Fitting a nanobody to the acidic face of an acyl carrier protein

The target, an acyl carrier protein from Oceanospirillales, offers a site where aspartates and glutamates surround a small patch of leucine, methionine and phenylalanine. A binder has to cover that greasy patch while accommodating carboxylates that are costly to take out of water. All the structures and binding effects described here are computed, and none has been measured.

Target: MINNEKLIDILVKSGVDVEKENIHAEQSFEDMGLDSLDMFNFFTEIDEQLGVEIPDDDFEGMNNLDEVRLYLVSKLDG

Starting nanobody: QVQLQESGGGSVQAGGSLRLSCVASGSDLRIIATDWYRQAPGKQRELVAGIFSRGRKRYGDFVKGRFTISRDNAKNTVYLQMDSLKPEDTAVYYCAALYRIGPRTVARYWGHGTQVTVSS

In silico complex, binder last:
Amino acid sequence: MINNEKLIDILVKSGVDVEKENIHAEQSFEDMGLDSLDMFNFFTEIDEQLGVEIPDDDFEGMNNLDEVRLYLVSKLDG
Amino acid sequence: QVQLQESGGGSVQAGGSLRLSCVASGSDLRIIATDWYRQAPGKQRELVAGIFSRGRKRYGDFVKGRFTISRDNAKNTVYLQMDSLKPEDTAVYYCAALYRIGPRTVARYWGHGTQVTVSS
Repeated sequence: MINNEKLIDILVKSGVDVEKENIHAEQSFEDMGLDSLDMFNFFTEIDEQLGVEIPDDDFEGMNNLDEVRLYLVSKLDG
Repeated sequence: QVQLQESGGGSVQAGGSLRLSCVASGSDLRIIATDWYRQAPGKQRELVAGIFSRGRKRYGDFVKGRFTISRDNAKNTVYLQMDSLKPEDTAVYYCAALYRIGPRTVARYWGHGTQVTVSS
């Protein structure tokens, strides 16, 4: 089951310098202060934990955790 | 080997404009993103703007529409157009590029920086 709490846990595990309680699924990654490397590390952790490889070209189409969740749902069960 | 070369820095008065350039060379590896950072004396380096390989742009809060990032693929160059400059924009500006170097591995390479000085 993929939900926002799971994705927040994955984002924290990937090494971002943002406290878990300050992460909101609708907030854009840039408003959270994340740079391109932070986003890549997050997507790599998603692959490691969930087995979903996100192509480089798809990275830039996802602006917040809600959009990442919807992307993953479309890849895992539709 | 990867080389990033910034240019276009200099001194301007407040309200002025500068265009920075970042030319990437030395590798056929895929660039995933190119970002501009700045660092003023005594401060932490901060993200100014970024552009992904397909063109999505990102900007730091303090930019507030004053800066524009763009890319010319034919010249392998990323630009930062800086308008309405303020003294607080004074900093060394660095470009950095994120390269895909393996199936699950990226590497970030930094330029040497270019000084921007904005006088009141």

Numbering runs sequentially along each chain, without an antibody scheme. Mutations are always in the nanobody, and each step is compared with the template, the best design so far.

Step 1 is P103R+V106A, in the binder's CDR3 loop. P103 has no lasting contact, while V106 rests on target F40. The pair is predicted to be beneficial and becomes the template. R103 forms salt bridges with target D47 and E53, and A106 still reaches F40. The new charge pairing is a plausible cause, though the two mutations are not tested separately.

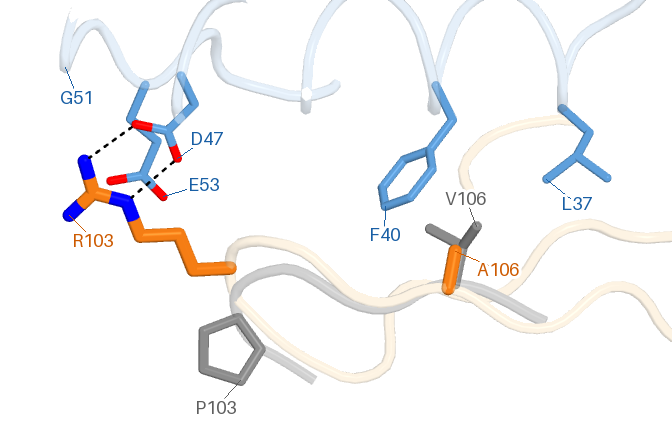
P103R+V106A near target F40, D47 and E53, with old side chains gray, new ones orange and target residues blue. Dashes in these pictures mark polar contacts in a single prediction; the text follows the consensus of the predictions, so the two can differ.

Step 2 makes R104H+A106F. Binder R104 lies along target T44, D47 and E48, with a salt bridge and a backbone hydrogen bond to D47, and A106 sits against F40. The variant scores far below the template. Histidine keeps a hydrogen bond but loses the salt bridge, and phenylalanine spreads onto target L37. Binder I32 loses its contacts, so the larger ring may be unsettling the fit.

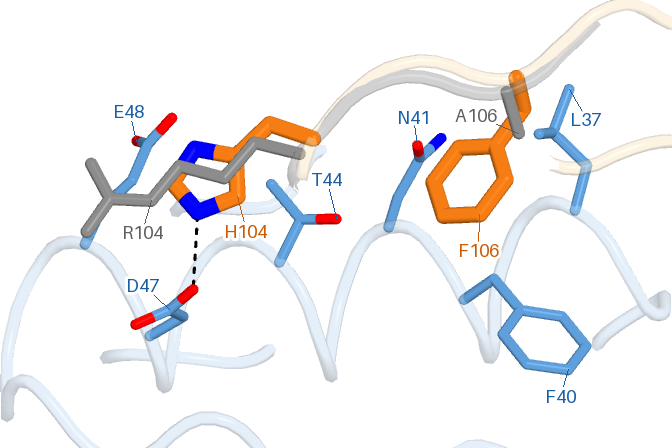
R104H+A106F near target L37, F40, T44 and D47.

In step 3, R30S+A33V alters CDR1, where R30 pairs with target D56 and D57 and A33 grazes S36. The change is predicted to be deleterious. Valine adds no real contact and serine hardly reaches D56, which suggests that position 30 needs a longer side chain.

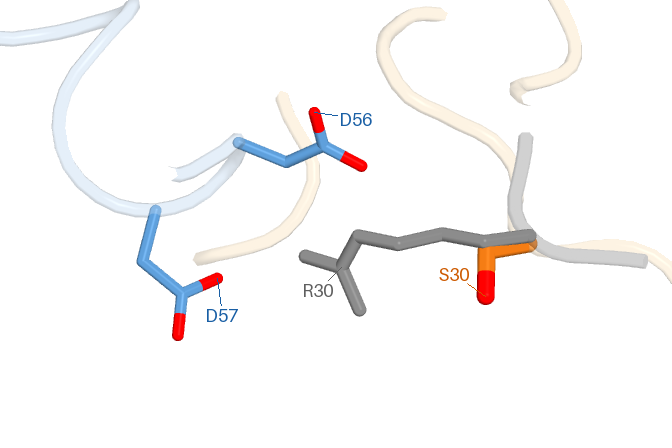
R30S beside target D56 and D57.

Step 4 combines R54G+R104H. R54, in CDR2, lies against target D57 and E60 and forms a salt bridge with D57, while R104 pairs with D47. This scores below the template. G54 keeps only a backbone hydrogen bond to E60, and H104 again gives a hydrogen bond in place of an ion pair. Either lost salt bridge could be responsible.

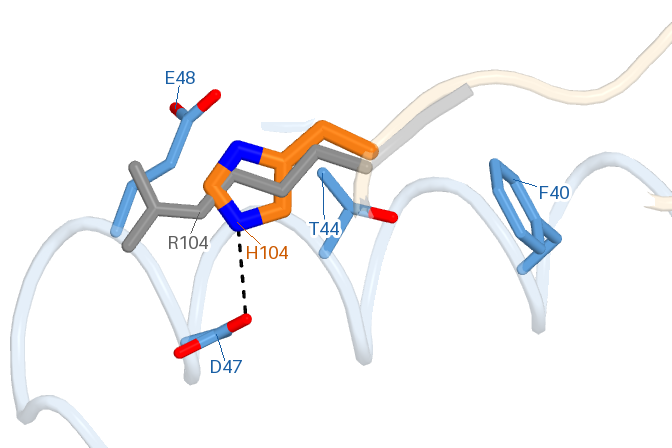
R104H beside target T44, D47 and E48.

Step 5 is R58K+R108Y. Binder R58 leans on target E30 and hydrogen bonds to the L34 backbone, while R108 pairs with target D35 and touches L37. The predicted effect is strongly deleterious. Lysine stays on E30 and finds S36, but tyrosine makes no consistent contact. These local changes do not establish why the drop is so large.

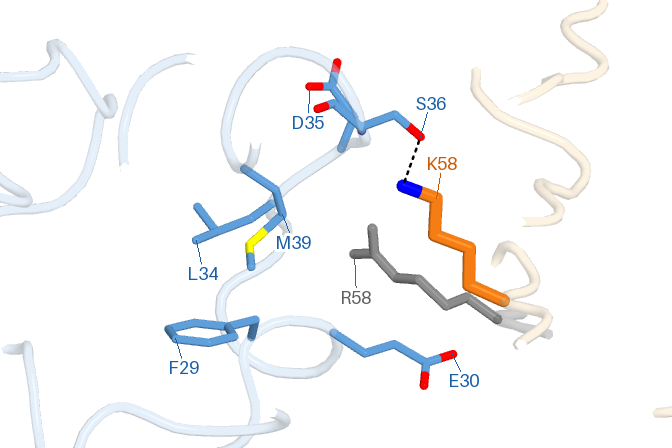
R58K near target E30, L34 and S36.

Step 6 brings R30Y+S53H. R30 pairs with target D56 and D57, and S53 hydrogen bonds to D57. The result is predicted to be neutral, so the template stays. Tyrosine lies against D56 and hydrogen bonds to D57, while histidine only brushes E60. A long, polar side chain can apparently stand in for the charge at position 30.

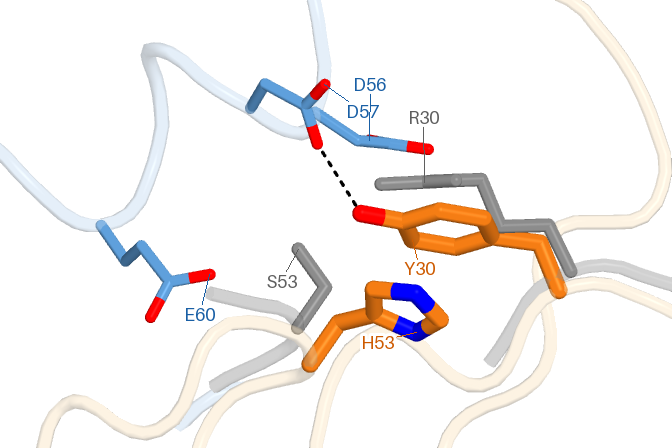
R30Y+S53H near target D56, D57 and E60.

Step 7 changes CDR3 with R100V+R103N+A106N. The old residues engage target D56, the D47 and E53 pair, and F40, respectively. The variant scores far below the template, and its placement is too uncertain to read contacts from. Removing two positive charges while putting a polar amide beside a phenylalanine probably suits this surface poorly.

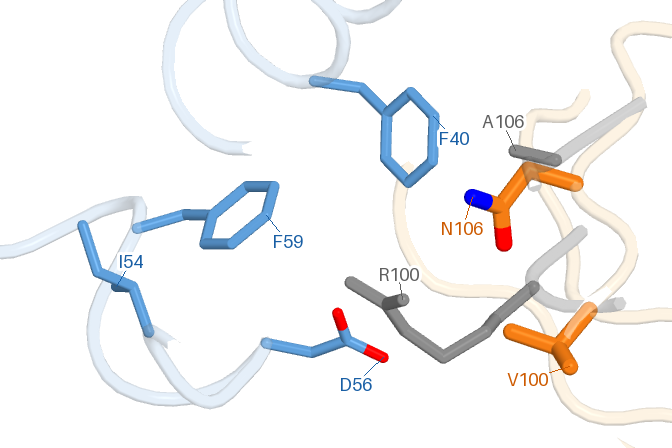
R100V+A106N, laid onto the template's pose, near target F40 and D56.

Step 8 applies F52R+S53G+Y59N to CDR2. F52 rests against target S36 and E60, S53 bonds to D57, and Y59 makes a backbone hydrogen bond with E30. This is predicted to be strongly deleterious. R52 finds hydrogen bonds at target F59, M62 and N63, G53 loses D57, and N59 keeps its backbone bond. The nanobody settles differently and its R30 loses both salt bridges, so the local gains may come at the expense of the wider fit.

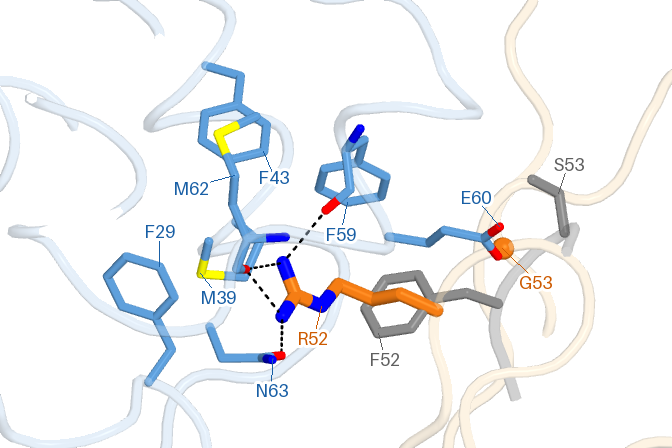
F52R+S53G near target F59, E60, M62 and N63.

Step 9 is R54G+R58N+T105H. R54 contacts target D57 and E60, R58 contacts E30 and L34, and T105 skims F40. The variant scores level with the template and is not carried forward. G54 retains its backbone bond to E60, N58 stays against E30, and H105 remains peripheral. Both arginines seem dispensable here, which makes R104H the likelier cause of the drop in step 4.

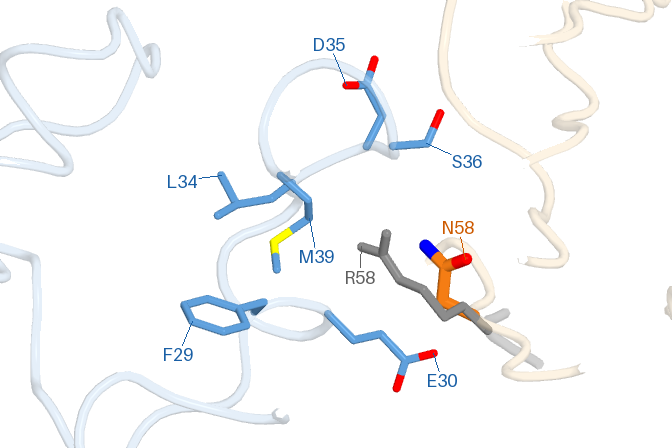
R58N near target E30, L34 and S36.

In step 10, F52M+R100G replaces the ring against target S36 and E60 and the arginine paired with D56. It scores below the template. Methionine lies against target F59 and E60, but glycine makes no stable contact. Binder R30 and I32 also lose their close fit to D56, so weaker coverage of that aspartate is a likely reason.

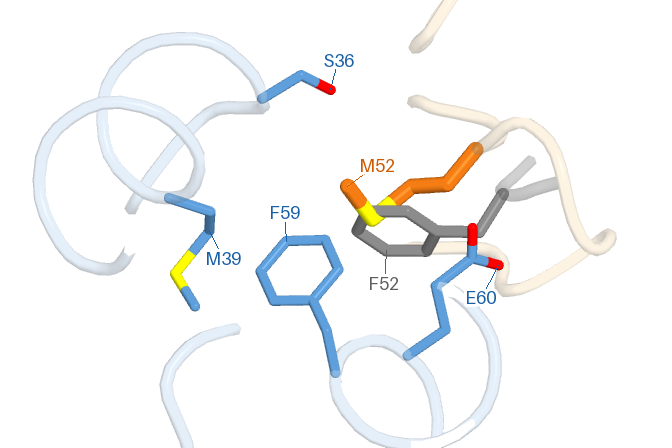
F52M near target S36, M39, F59 and E60.

Step 11 makes F52W+R56G+R58Y. F52 touches target S36 and E60, R56 hydrogen bonds with E60 and N63, and R58 meets E30 and L34. The combination is predicted to be beneficial and becomes the template. Tryptophan spans target S36, M39, F59 and E60, G56 keeps a backbone bond to E60, and tyrosine rests on E30. The broader indole probably covers the hydrophobic patch better, although the gain belongs to the three mutations together.

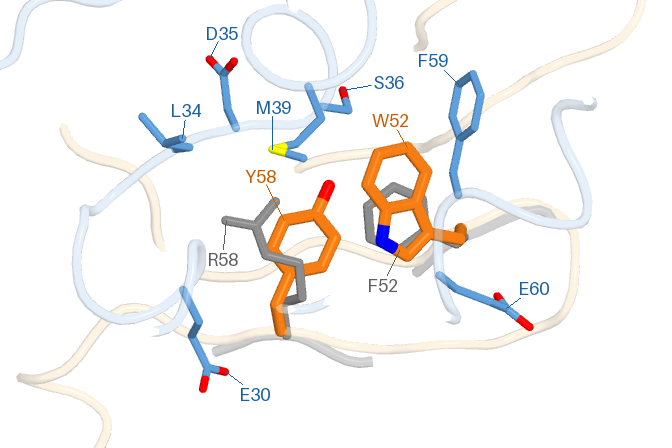
F52W+R58Y near target E30, S36, M39, F59 and E60.

Step 12 is Y59W+L98F. Binder Y59 bonds to target E30 through the backbone, and L98, in CDR3, nestles against S36, L37 and F40. The pair scores far below the template. Both new residues keep those partners, and W59 also leans on E30. However, framework residues Y37 and L47 lose their packing against target D35, hinting that the added bulk props the surfaces apart.

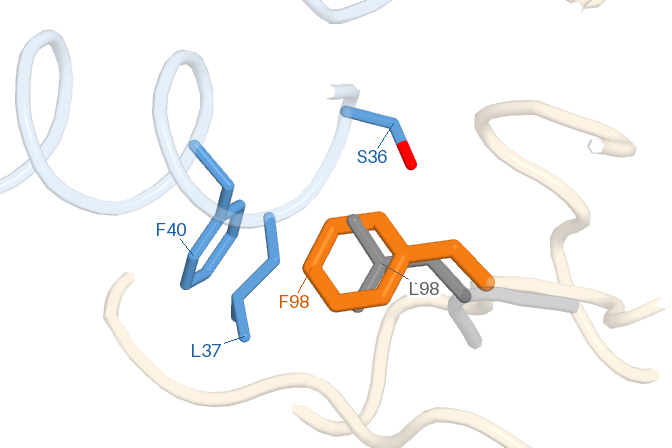
L98F against target S36, L37 and F40.

Step 13, R30N+R103N, replaces the arginines paired with target D56 and D57 and with D47 and E53. The predicted effect is deleterious. N30 has no persistent contact and N103 scarcely reaches its acids. Asparagine seems too short for these sites, besides lacking the charge.

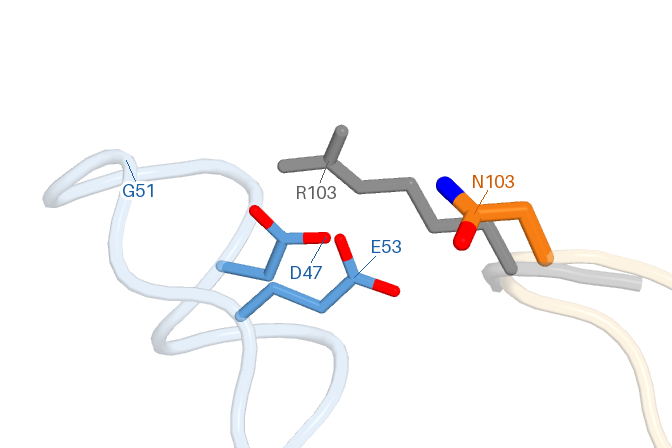
R103N near target D47, G51 and E53.

Step 14 introduces R54Y+L98Y, where arginine meets target D57 and E60 and leucine meets S36, L37 and F40. The variant scores far below the template, with no reliable binding arrangement to inspect. Since position 54 tolerated glycine, the lost charge is an unlikely full explanation. As in step 12, a ring at 98 may crowd the interface, though Y54 could also contribute.

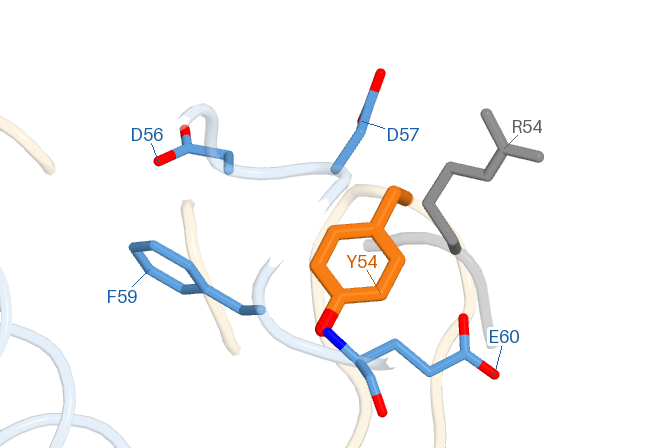
R54Y near target D56, D57 and E60.

Step 15 is K57T+R108Q. Binder K57 has no regular partner, while R108 pairs with target D35 and touches L37. This is predicted to be beneficial and becomes the template. T57 only grazes target E30 and Q108 only grazes L37, while binder Y58 gains a hydrogen bond to the S36 backbone. The contacts do not clearly explain the gain, but they suggest that losing this salt bridge cannot alone account for step 5.

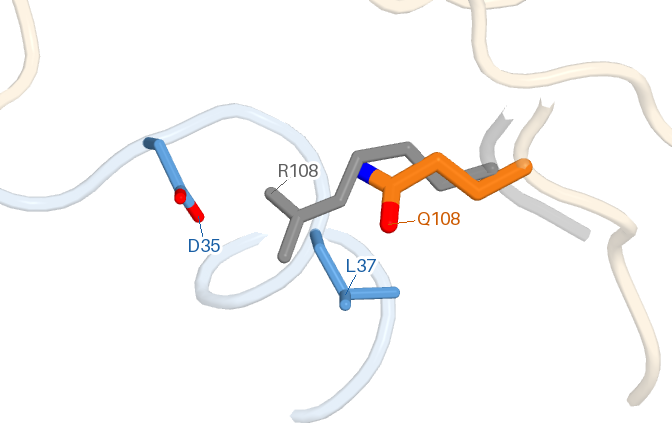
R108Q beside target D35 and L37.

Step 16 makes G56E+T57I+R103Y. G56 has a backbone bond to target E60, T57 brushes E30, and R103 pairs with D47 and E53. The variant scores below the template. E56 keeps the backbone bond but brings its negative charge close to E60, and I57 drifts out of contact. Y103 hydrogen bonds to D47 and touches E53 without either salt bridge. Repulsion and lost charge pairing probably both contribute.

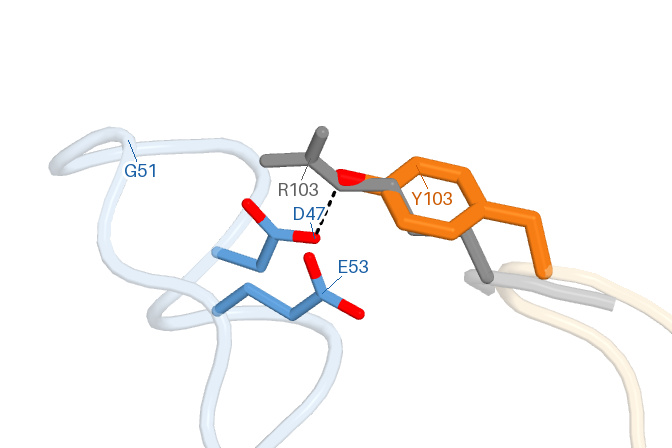
R103Y near target D47, G51 and E53.

The best design is therefore the one from step 15, carrying F52W+R56G+K57T+R58Y+P103R+V106A+R108Q. It scores far above the starting nanobody, and its interface is predicted with confidence.

Final nanobody: QVQLQESGGGSVQAGGSLRLSCVASGSDLRIIATDWYRQAPGKQRELVAGIWSRGGTYYGDFVKGRFTISRDNAKNTVYLQMDSLKPEDTAVYYCAALYRIGRRTAAQYWGHGTQVTVSS

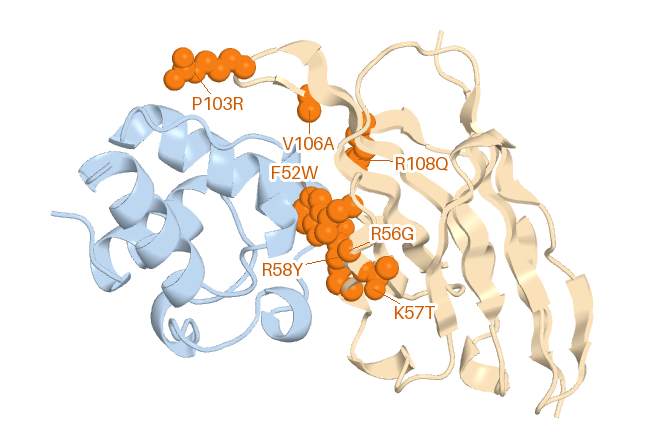
The whole final complex, with the target pale blue, the binder pale orange and side chains that differ from the start as orange spheres.

For this target, the predictions favor a well-fitted hydrophobic center with positive charge placed precisely around it. Binder W52 covers target M39 and F59, while L98 and a small A106 fit against F40, with help from I32. At the rim, binder R103 and R104 engage the acids around target D47, and R100 pairs with D56. Position 30 favors a long side chain, arginine or tyrosine, that reaches target D56 and D57. Binder Y58 rests on target E30, and binder D35 and Y37 hydrogen bond to target S36 and D35, respectively.

Because every step combined mutations, these preferences remain inferences. The predictions argue against aromatic bulk at binder positions 98 and 106, short side chains at 30, loss of arginine at 100, 103 or 104, and a carboxylate at 56 facing target E60. They do not favor positive charge everywhere, since the best design gives it up at 56, 57, 58 and 108.